# Mutations in a minibinder against a carbonyl reductase

The target was carbonyl reductase from Secundilactobacillus paracollinoides.

Target sequence: MSITLAIPLLKKAPFGKIITITSDMGSLGLATDPTSMFSKIIAFPYQASKTALNAMVVSYSKELKDTNITSNAVNPGMTATDLMDKKAFEANGAKTVEQGAARAIELALDPKNELNGTFTSDQGPEPW

Starting binder sequence: MNLALIRTPKTAVLLVFPGSPGEPGRPPEDLTDEDLEVIVDDAARFFSPTMIRLVAEALKRAQ

Folding the sequences together gives this model.
Amino acid sequence: MSITLAIPLLKKAPFGKIITITSDMGSLGLATDPTSMFSKIIAFPYQASKTALNAMVVSYSKELKDTNITSNAVNPGMTATDLMDKKAFEANGAKTVEQGAARAIELALDPKNELNGTFTSDQGPEPW
Amino acid sequence: MNLALIRTPKTAVLLVFPGSPGEPGRPPEDLTDEDLEVIVDDAARFFSPTMIRLVAEALKRAQ
């Protein structure tokens, strides 16, 4: 299945939503902000892949703007499912998987489906 | 890319996951019933099954 092949299925519902799980590691705004911890991180293959996902989200948001389908990016934050043993990671202040899903759930349940081309976490807007 | 399509009568959601392994979990397709369809790529079932399940359960409860 591809995003292009899923579009007809999304159009069949009253509200269609593309919710892409990205990362603040893909944010060029954070990467170039000297006050951000991300300006200190060099992780090119991973960082570039997340930036490409952000670009894809924006591209679909423009392509689909006159349809019932919205396209948005979500930073789930550092969750137990990303890098480490779940219990050890949560003990060190990482988000639970439930906390990491919270913004995606808010977008999925939004009855107006008016948010399009946004990049957010459960803490609010994220720079691209 | 890994994809999960979750459909209800009111809303269709396509979750898109980048290529990092997630926590193993229950297969999210077991949530499929008369009013909820969950279609998951093979990689996505091993990649983020818990997040897929949480979104699908929230959509089902909102029906």
């Amino acid at each position: 299945m591809s995003i292009t092949l899923a579009i007809p299925l999304l159009k069949k519902a009253p509200f269609g939503k593309i919710i892409t799980i990205t990362s603040d590691m893909g944010s060029l705004g954070l990467a170039t902000d000297p006050t951000s911890m991300f300006s200190k991180i060099i992780a090119f293959p991973y960082q570039a892949s997340k930036t490409a996902l952000n670009a894809m989200v924006v591209s679909y948001s423009k392509e689909l703007k006159d349809t019932n389908i919205t396209s948005n990016a979500v930073n789930p934050g550092m969750t137990a499912t990303d890098l480490m043993d779940k219990k050890a990671f949560e003990a060190n202040g990482a988000k639970t998987v439930e906390q990491g899903a919270a913004r995606a759930i808010e977008l999925a349940l939004d009855p107006k489906n008016e948010l399009n081309g946004t990049f957010t976490s459960d803490q609010g807007p994220e720079p691209w | 890319m890994n994809l999960a399509l979750i459909r209800t009568p009111k809303t269709a959601v396509l979750l898109v996951f980048p290529g990092s392994p997630g926590e193993p979990g229950r297969p999210p397709e077991d949530l499929t019933d008369e009013d909820l369809e969950v279609i998951v790529d093979d990689a996505a079932r091993f990649f983020s099954p818990t997040m897929i399940r949480l979104v699908a359960e929230a959509l089902k409860r909102a029906q």

All structures, and all verdicts on whether a mutation strengthened, weakened or maintained binding, were computed rather than measured.

## The binder's second strand and flanking loops

P9D/V13D/G22H had far lower predicted affinity than the starting design, the initial baseline, and could not be placed reliably on the target. Binder V13 had rested against target K17, I19 and A108, whereas P9 had only grazed the target and G22 had made no lasting contact. Putting a carboxylate in that largely nonpolar site was the likeliest cause.

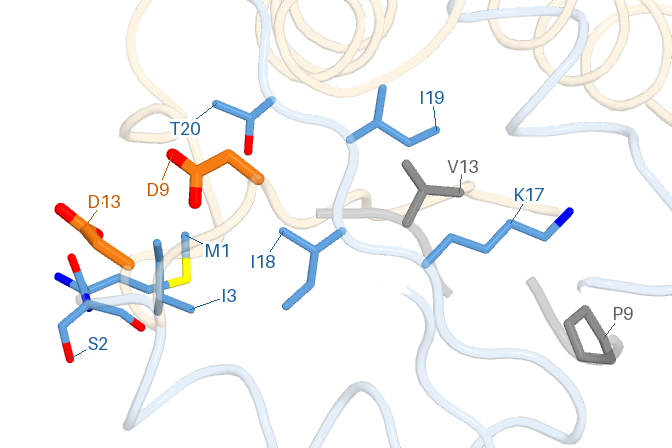
V13D and P9D near target K17, I18 and I19, with the mutant laid onto the baseline pose (old side chains gray, new ones orange, target residues blue). Each close-up shows one of several predicted models, with close polar atoms joined by dashes; the text follows the consensus of the predictions, so the two can differ.

A12R/G22Q/V55L also lowered predicted affinity sharply. Binder R12 kept alanine's backbone hydrogen bonds to target F15 and K17, added one to the backbone of L9 and reached target K12 and A13. Binder L55 settled against target A104, I105 and A108, while Q22 stayed free. However, binder L5 lost target M1, and binder R7 lost target L9. Placing a positive charge beside target K12 may have outweighed the added contacts.

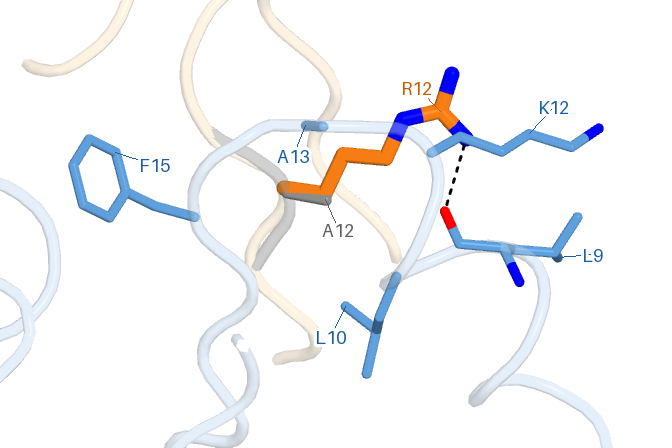
A12R beside target L9, L10, K12 and A13.

With L14F/V16H/L54Y, predicted affinity fell steeply and no dependable binding mode emerged. Binder L14 had nestled among target I3, A6, L10 and I18, V16 against I3 and T20, and L54 against V97, E98 and A101. The rings may have crowded sites suited to aliphatic side chains, though no single mutation could be blamed.

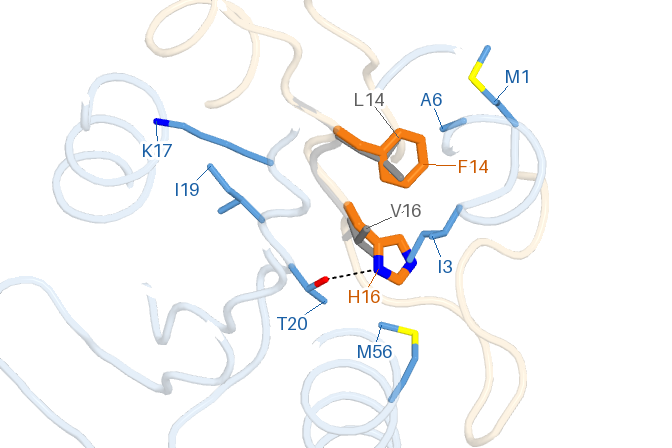
L14F and V16H near target I3, A6, I19 and T20.

P9K/P18G/R26E raised predicted affinity and became the baseline. Binder P18 had leaned on target I21, K50 and L53; glycine instead formed a backbone hydrogen bond to K50, perhaps helped by its greater flexibility. Binder K9 only brushed target P14, as proline had, and position 26 remained unengaged. The individual contributions were not separated.

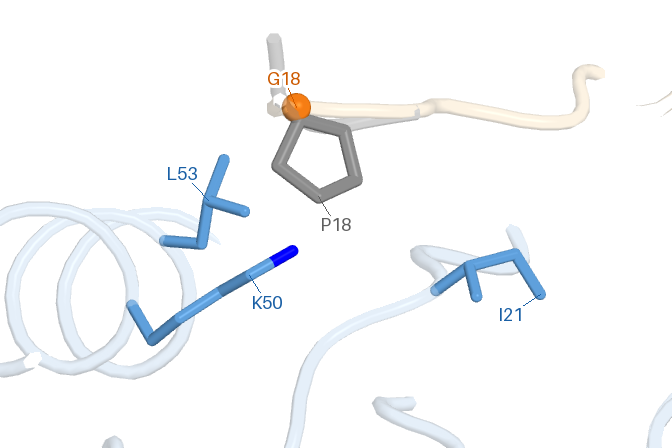
P18G with target I21, K50 and L53.

Predicted affinity was far lower for K10Q/L14V/L15W, whose placement was uncertain. Binder K10 and L14 had hydrogen-bonded to the target's backbone, and L15 had lain against target I19. Valine may have underfilled the hydrophobic site of binder L14, and tryptophan may have been too bulky next door.

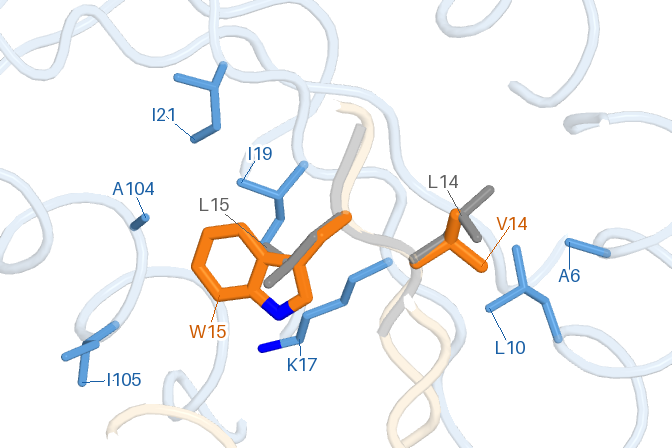
L14V and L15W near target A6, L10, I19 and I21.

A12Q/G18N/E23D left predicted affinity about the same and was not adopted. Binder Q12 retained the strand pairing, hydrogen-bonded to the backbone of target L9 and touched A13. Binder N18 formed hydrogen bonds to target K50 and the backbone of S49, while the shorter D23 lost glutamate's salt bridge to target K86. Gains and losses may have cancelled, but a longer, neutral side chain appeared tolerable at position 12.

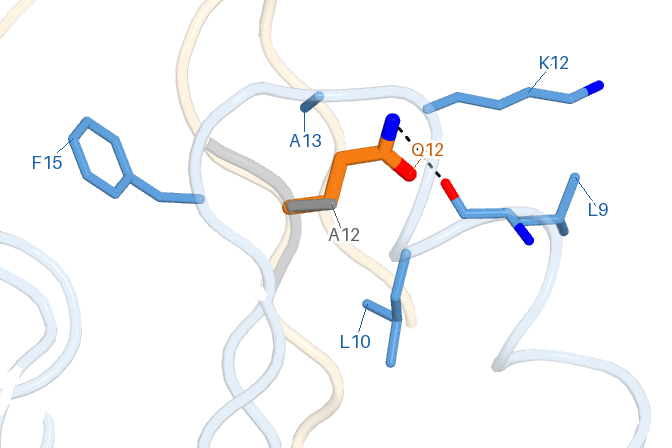
A12Q beside target L9, L10 and A13.

## The N-terminus, strand and helix along the target's nonpolar face

M1K/V13W/A58L caused a large drop in predicted affinity, and the model found no convincing complex. Binder M1 had contacted target I3, L53 and M56, a hydrophobic patch ill suited to lysine. Binder V13 had sat against target I19 and A108, and A58 against I105 and L109, so enlarging both may have pushed the surfaces apart.

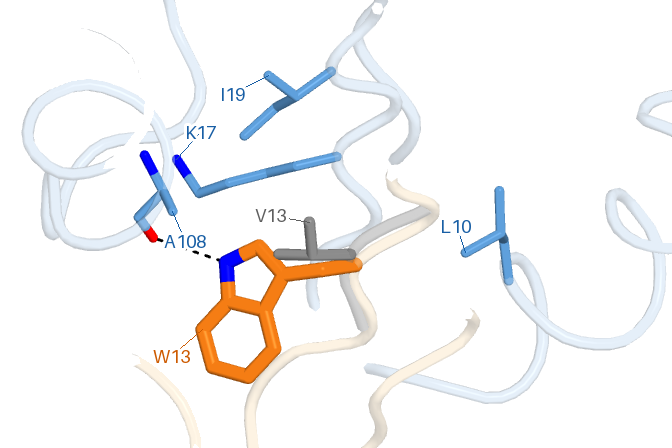
V13W near target K17, I19 and A108.

For A12V/L15I/E23Q, predicted affinity was lower. Binder V12 kept its backbone hydrogen bonds and added contacts with target L9 and A13, while I15 shifted from target I19 to I21. Neutral Q23 gave up the salt bridge to target K86. That bridge had also disappeared in the E23D mutant without a net penalty, so the altered strand packing may have contributed.

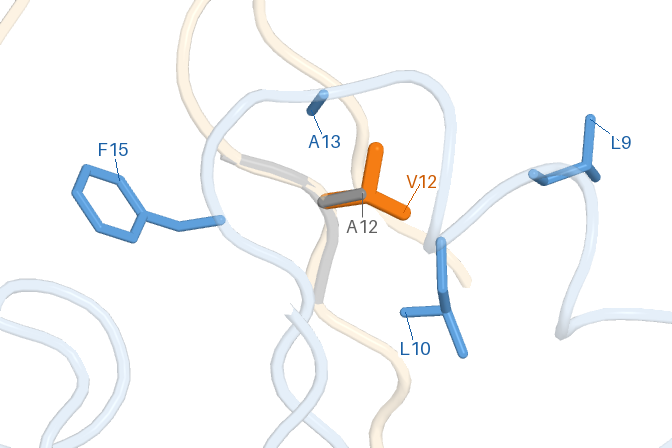
V12, introduced by A12V, beside target L9, L10 and A13.

L14R/A58P gave much lower predicted affinity. Binder R14 preserved the backbone pairing and the contact with target L10, but lost I3, A6 and I18, as might be expected of a charged group in a hydrophobic site. Binder M1 and L3 also loosened their hold on the target's N-terminus. Binder P58 still met target I105 and L109, although proline could have strained the helix.

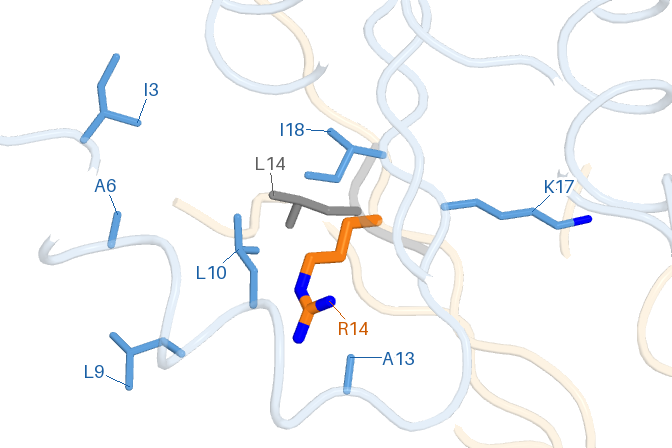
L14R near target I3, A6, L10 and I18.

## Peripheral loops and the strand's hydrophobic site

Predicted affinity rose with G19E/D33S/E57R, which became the baseline. Binder E19 made glancing contact with target Y46 and K50, where glycine had made nothing stable, and may have benefited from the lysine's opposite charge. Binder positions 33 and 57 stayed unengaged, and L54 lost target E98. The contacts did not clearly account for the gain.

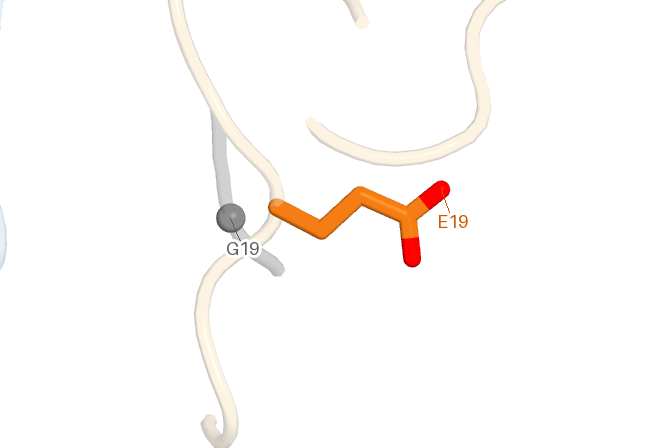
G19E, with no target residue near enough to be drawn.

S20I/F46L reduced predicted affinity greatly. Binder S20 had only skimmed target Y46, and neither isoleucine there nor either residue at binder position 46 engaged the target consistently. The contacts did not explain so large a loss; a change in the binder's own conformation was one possibility.

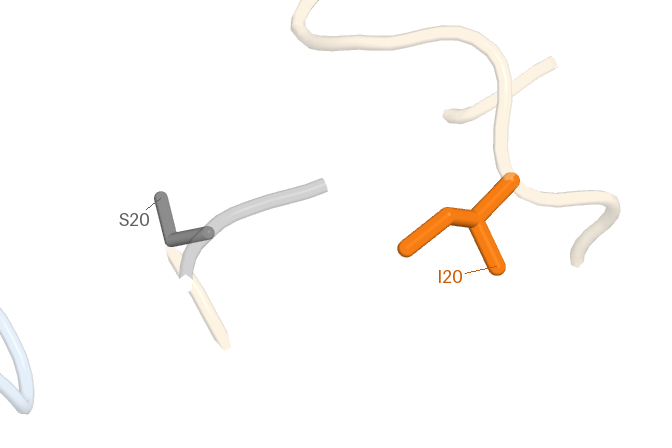
S20I, with the baseline binder laid onto the mutant's pose and no target residue within drawing range.

The M1I/L14E mutant had far lower predicted affinity. Binder I1 touched target L53 in place of methionine's I3 and M56. Binder E14 kept the backbone hydrogen bonds and contacts with target I3 and L10, but lost A6. Binder L54 regained target E98. Together with the phenylalanine, valine and arginine mutants, this suggested that position 14 needed leucine's shape as well as its hydrophobicity.

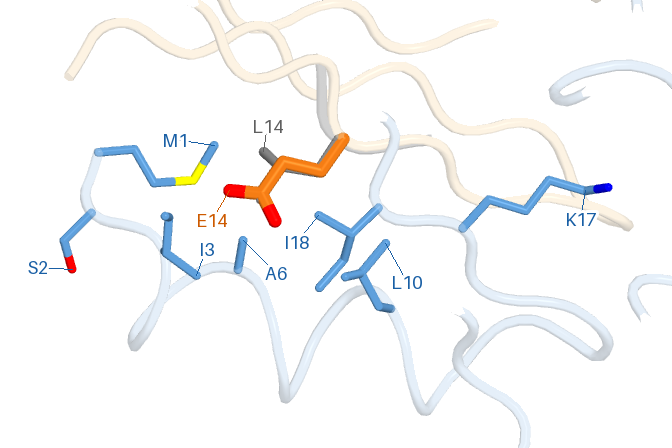
L14E near target I3, A6 and L10.

## The helix, its preceding loop and the adjoining strand

G25F/F47I gave higher predicted affinity and was carried forward as the baseline. Binder I47 lay against target T81, whereas phenylalanine had had no persistent partner, and binder L54 again reached target E98. Binder F25, like the glycine before it, made no stable contact. The smaller, branched isoleucine may have fitted this target loop better, but it was not tested alone.

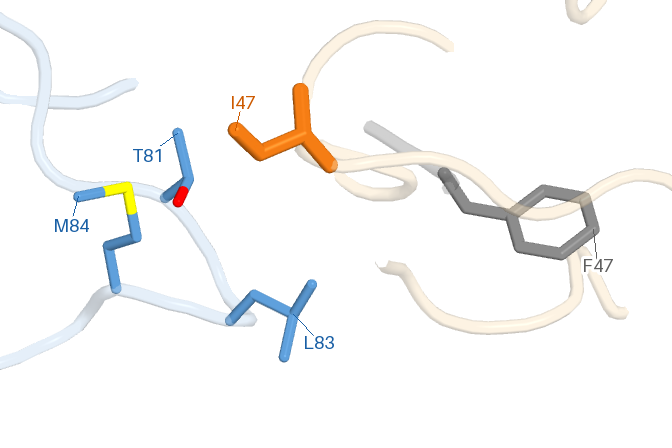
F47I beside target T81, L83 and M84.

A large fall in predicted affinity accompanied V16L/R53M/L59S. Binder M53 lost arginine's salt bridge to target D82, and the small, polar S59 scarcely reached A108 and L109, which leucine had covered. Binder L16 added target I18 to valine's contacts, but binder M1 and L3 both lost target I3, perhaps displaced by the larger side chain. Any of these changes could have contributed.

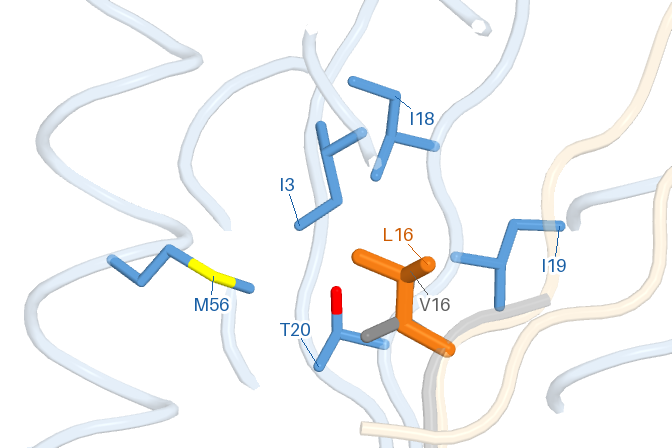
V16L among target I3, I18 and T20.

A12K/L59I likewise showed far lower predicted affinity. Binder K12 hydrogen-bonded to the backbone of target L9 and touched A13, while I59 retained target A108 and L109. Some contacts appeared elsewhere, but binder K10 lost its backbone hydrogen bond to target F15, binder M1 lost L53, and binder L3 lost I3. Since arginine had also fared badly and glutamine had been tolerated, repulsion from target K12 was a plausible factor.

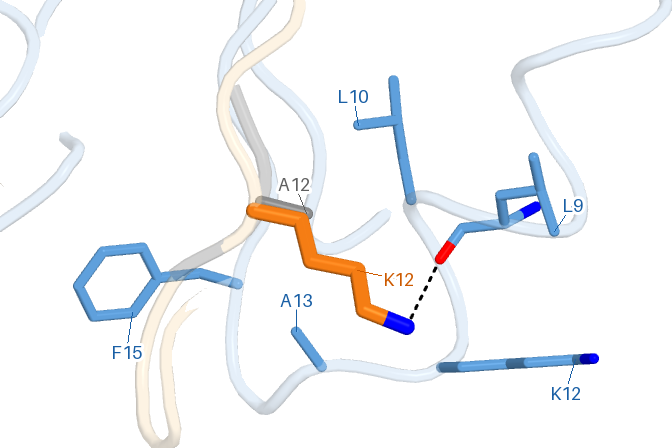
A12K beside target L9, L10, K12 and A13.

L15R/M51L/L59R had much lower predicted affinity and no well-defined position on the target. Binder L15 had covered target I19, M51 had bridged I21 and A101, and L59 had met A108 and L109. The arginines probably suited these nonpolar sites poorly, and the effect of M51L could not be distinguished.

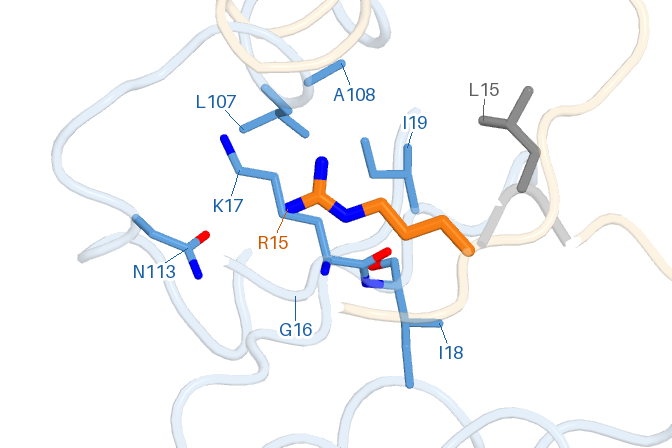
L15R near target K17, I19 and A108, with the mutant laid onto the baseline pose.

## The resulting design

The best design combined P9K/P18G/R26E, G19E/D33S/E57R and G25F/F47I. Its predicted affinity was far higher than that of the starting binder, and its interface was modelled with confidence.

Final binder sequence: MNLALIRTKKTAVLLVFGESPGEPFEPPEDLTSEDLEVIVDDAARFISPTMIRLVARALKRAQ

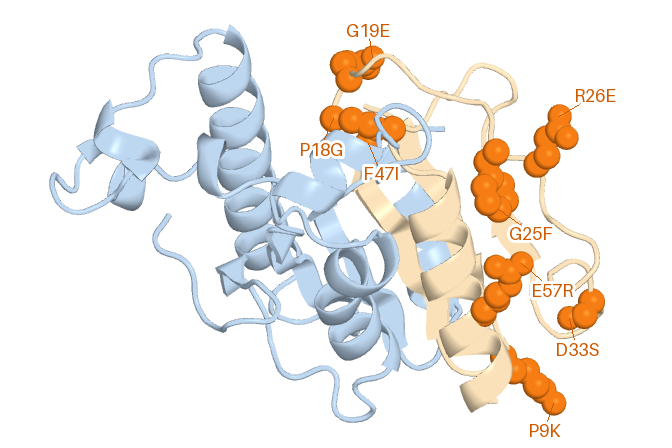
The whole final complex, with the target pale blue, the binder pale orange and side chains that differ from the start as orange spheres.

The predictions favored a binder strand paired with the backbone of target F15, K17, I19 and I21, through binder positions 10, 12, 14 and 16. Its side chains were best left aliphatic: valine at 13, leucine at 14 for the site formed by target I3, A6, L10 and I18, leucine at 15 and valine at 16. Position 12 suited alanine, with glutamine apparently tolerated. Binder M1, L3 and L5 supplied nonpolar cover around the target's N-terminus.

On the helix side, the favored design placed binder M51, L54, A58 and L59 against target I21, V97, A101, I105, A108 and L109. Binder I47 met target T81, while T50 and R53 provided hydrogen bonding and a salt bridge to target D82.

The predictions argued against charges or bulky rings in the strand's hydrophobic sites, a positive residue at binder position 12, and replacing L14 or L59. Gains came from mutants that altered mainly loops and left this core intact, although S20I/F46L showed that loop changes could also be costly. Because mutations were always tested in combination, each positional preference remained an inference.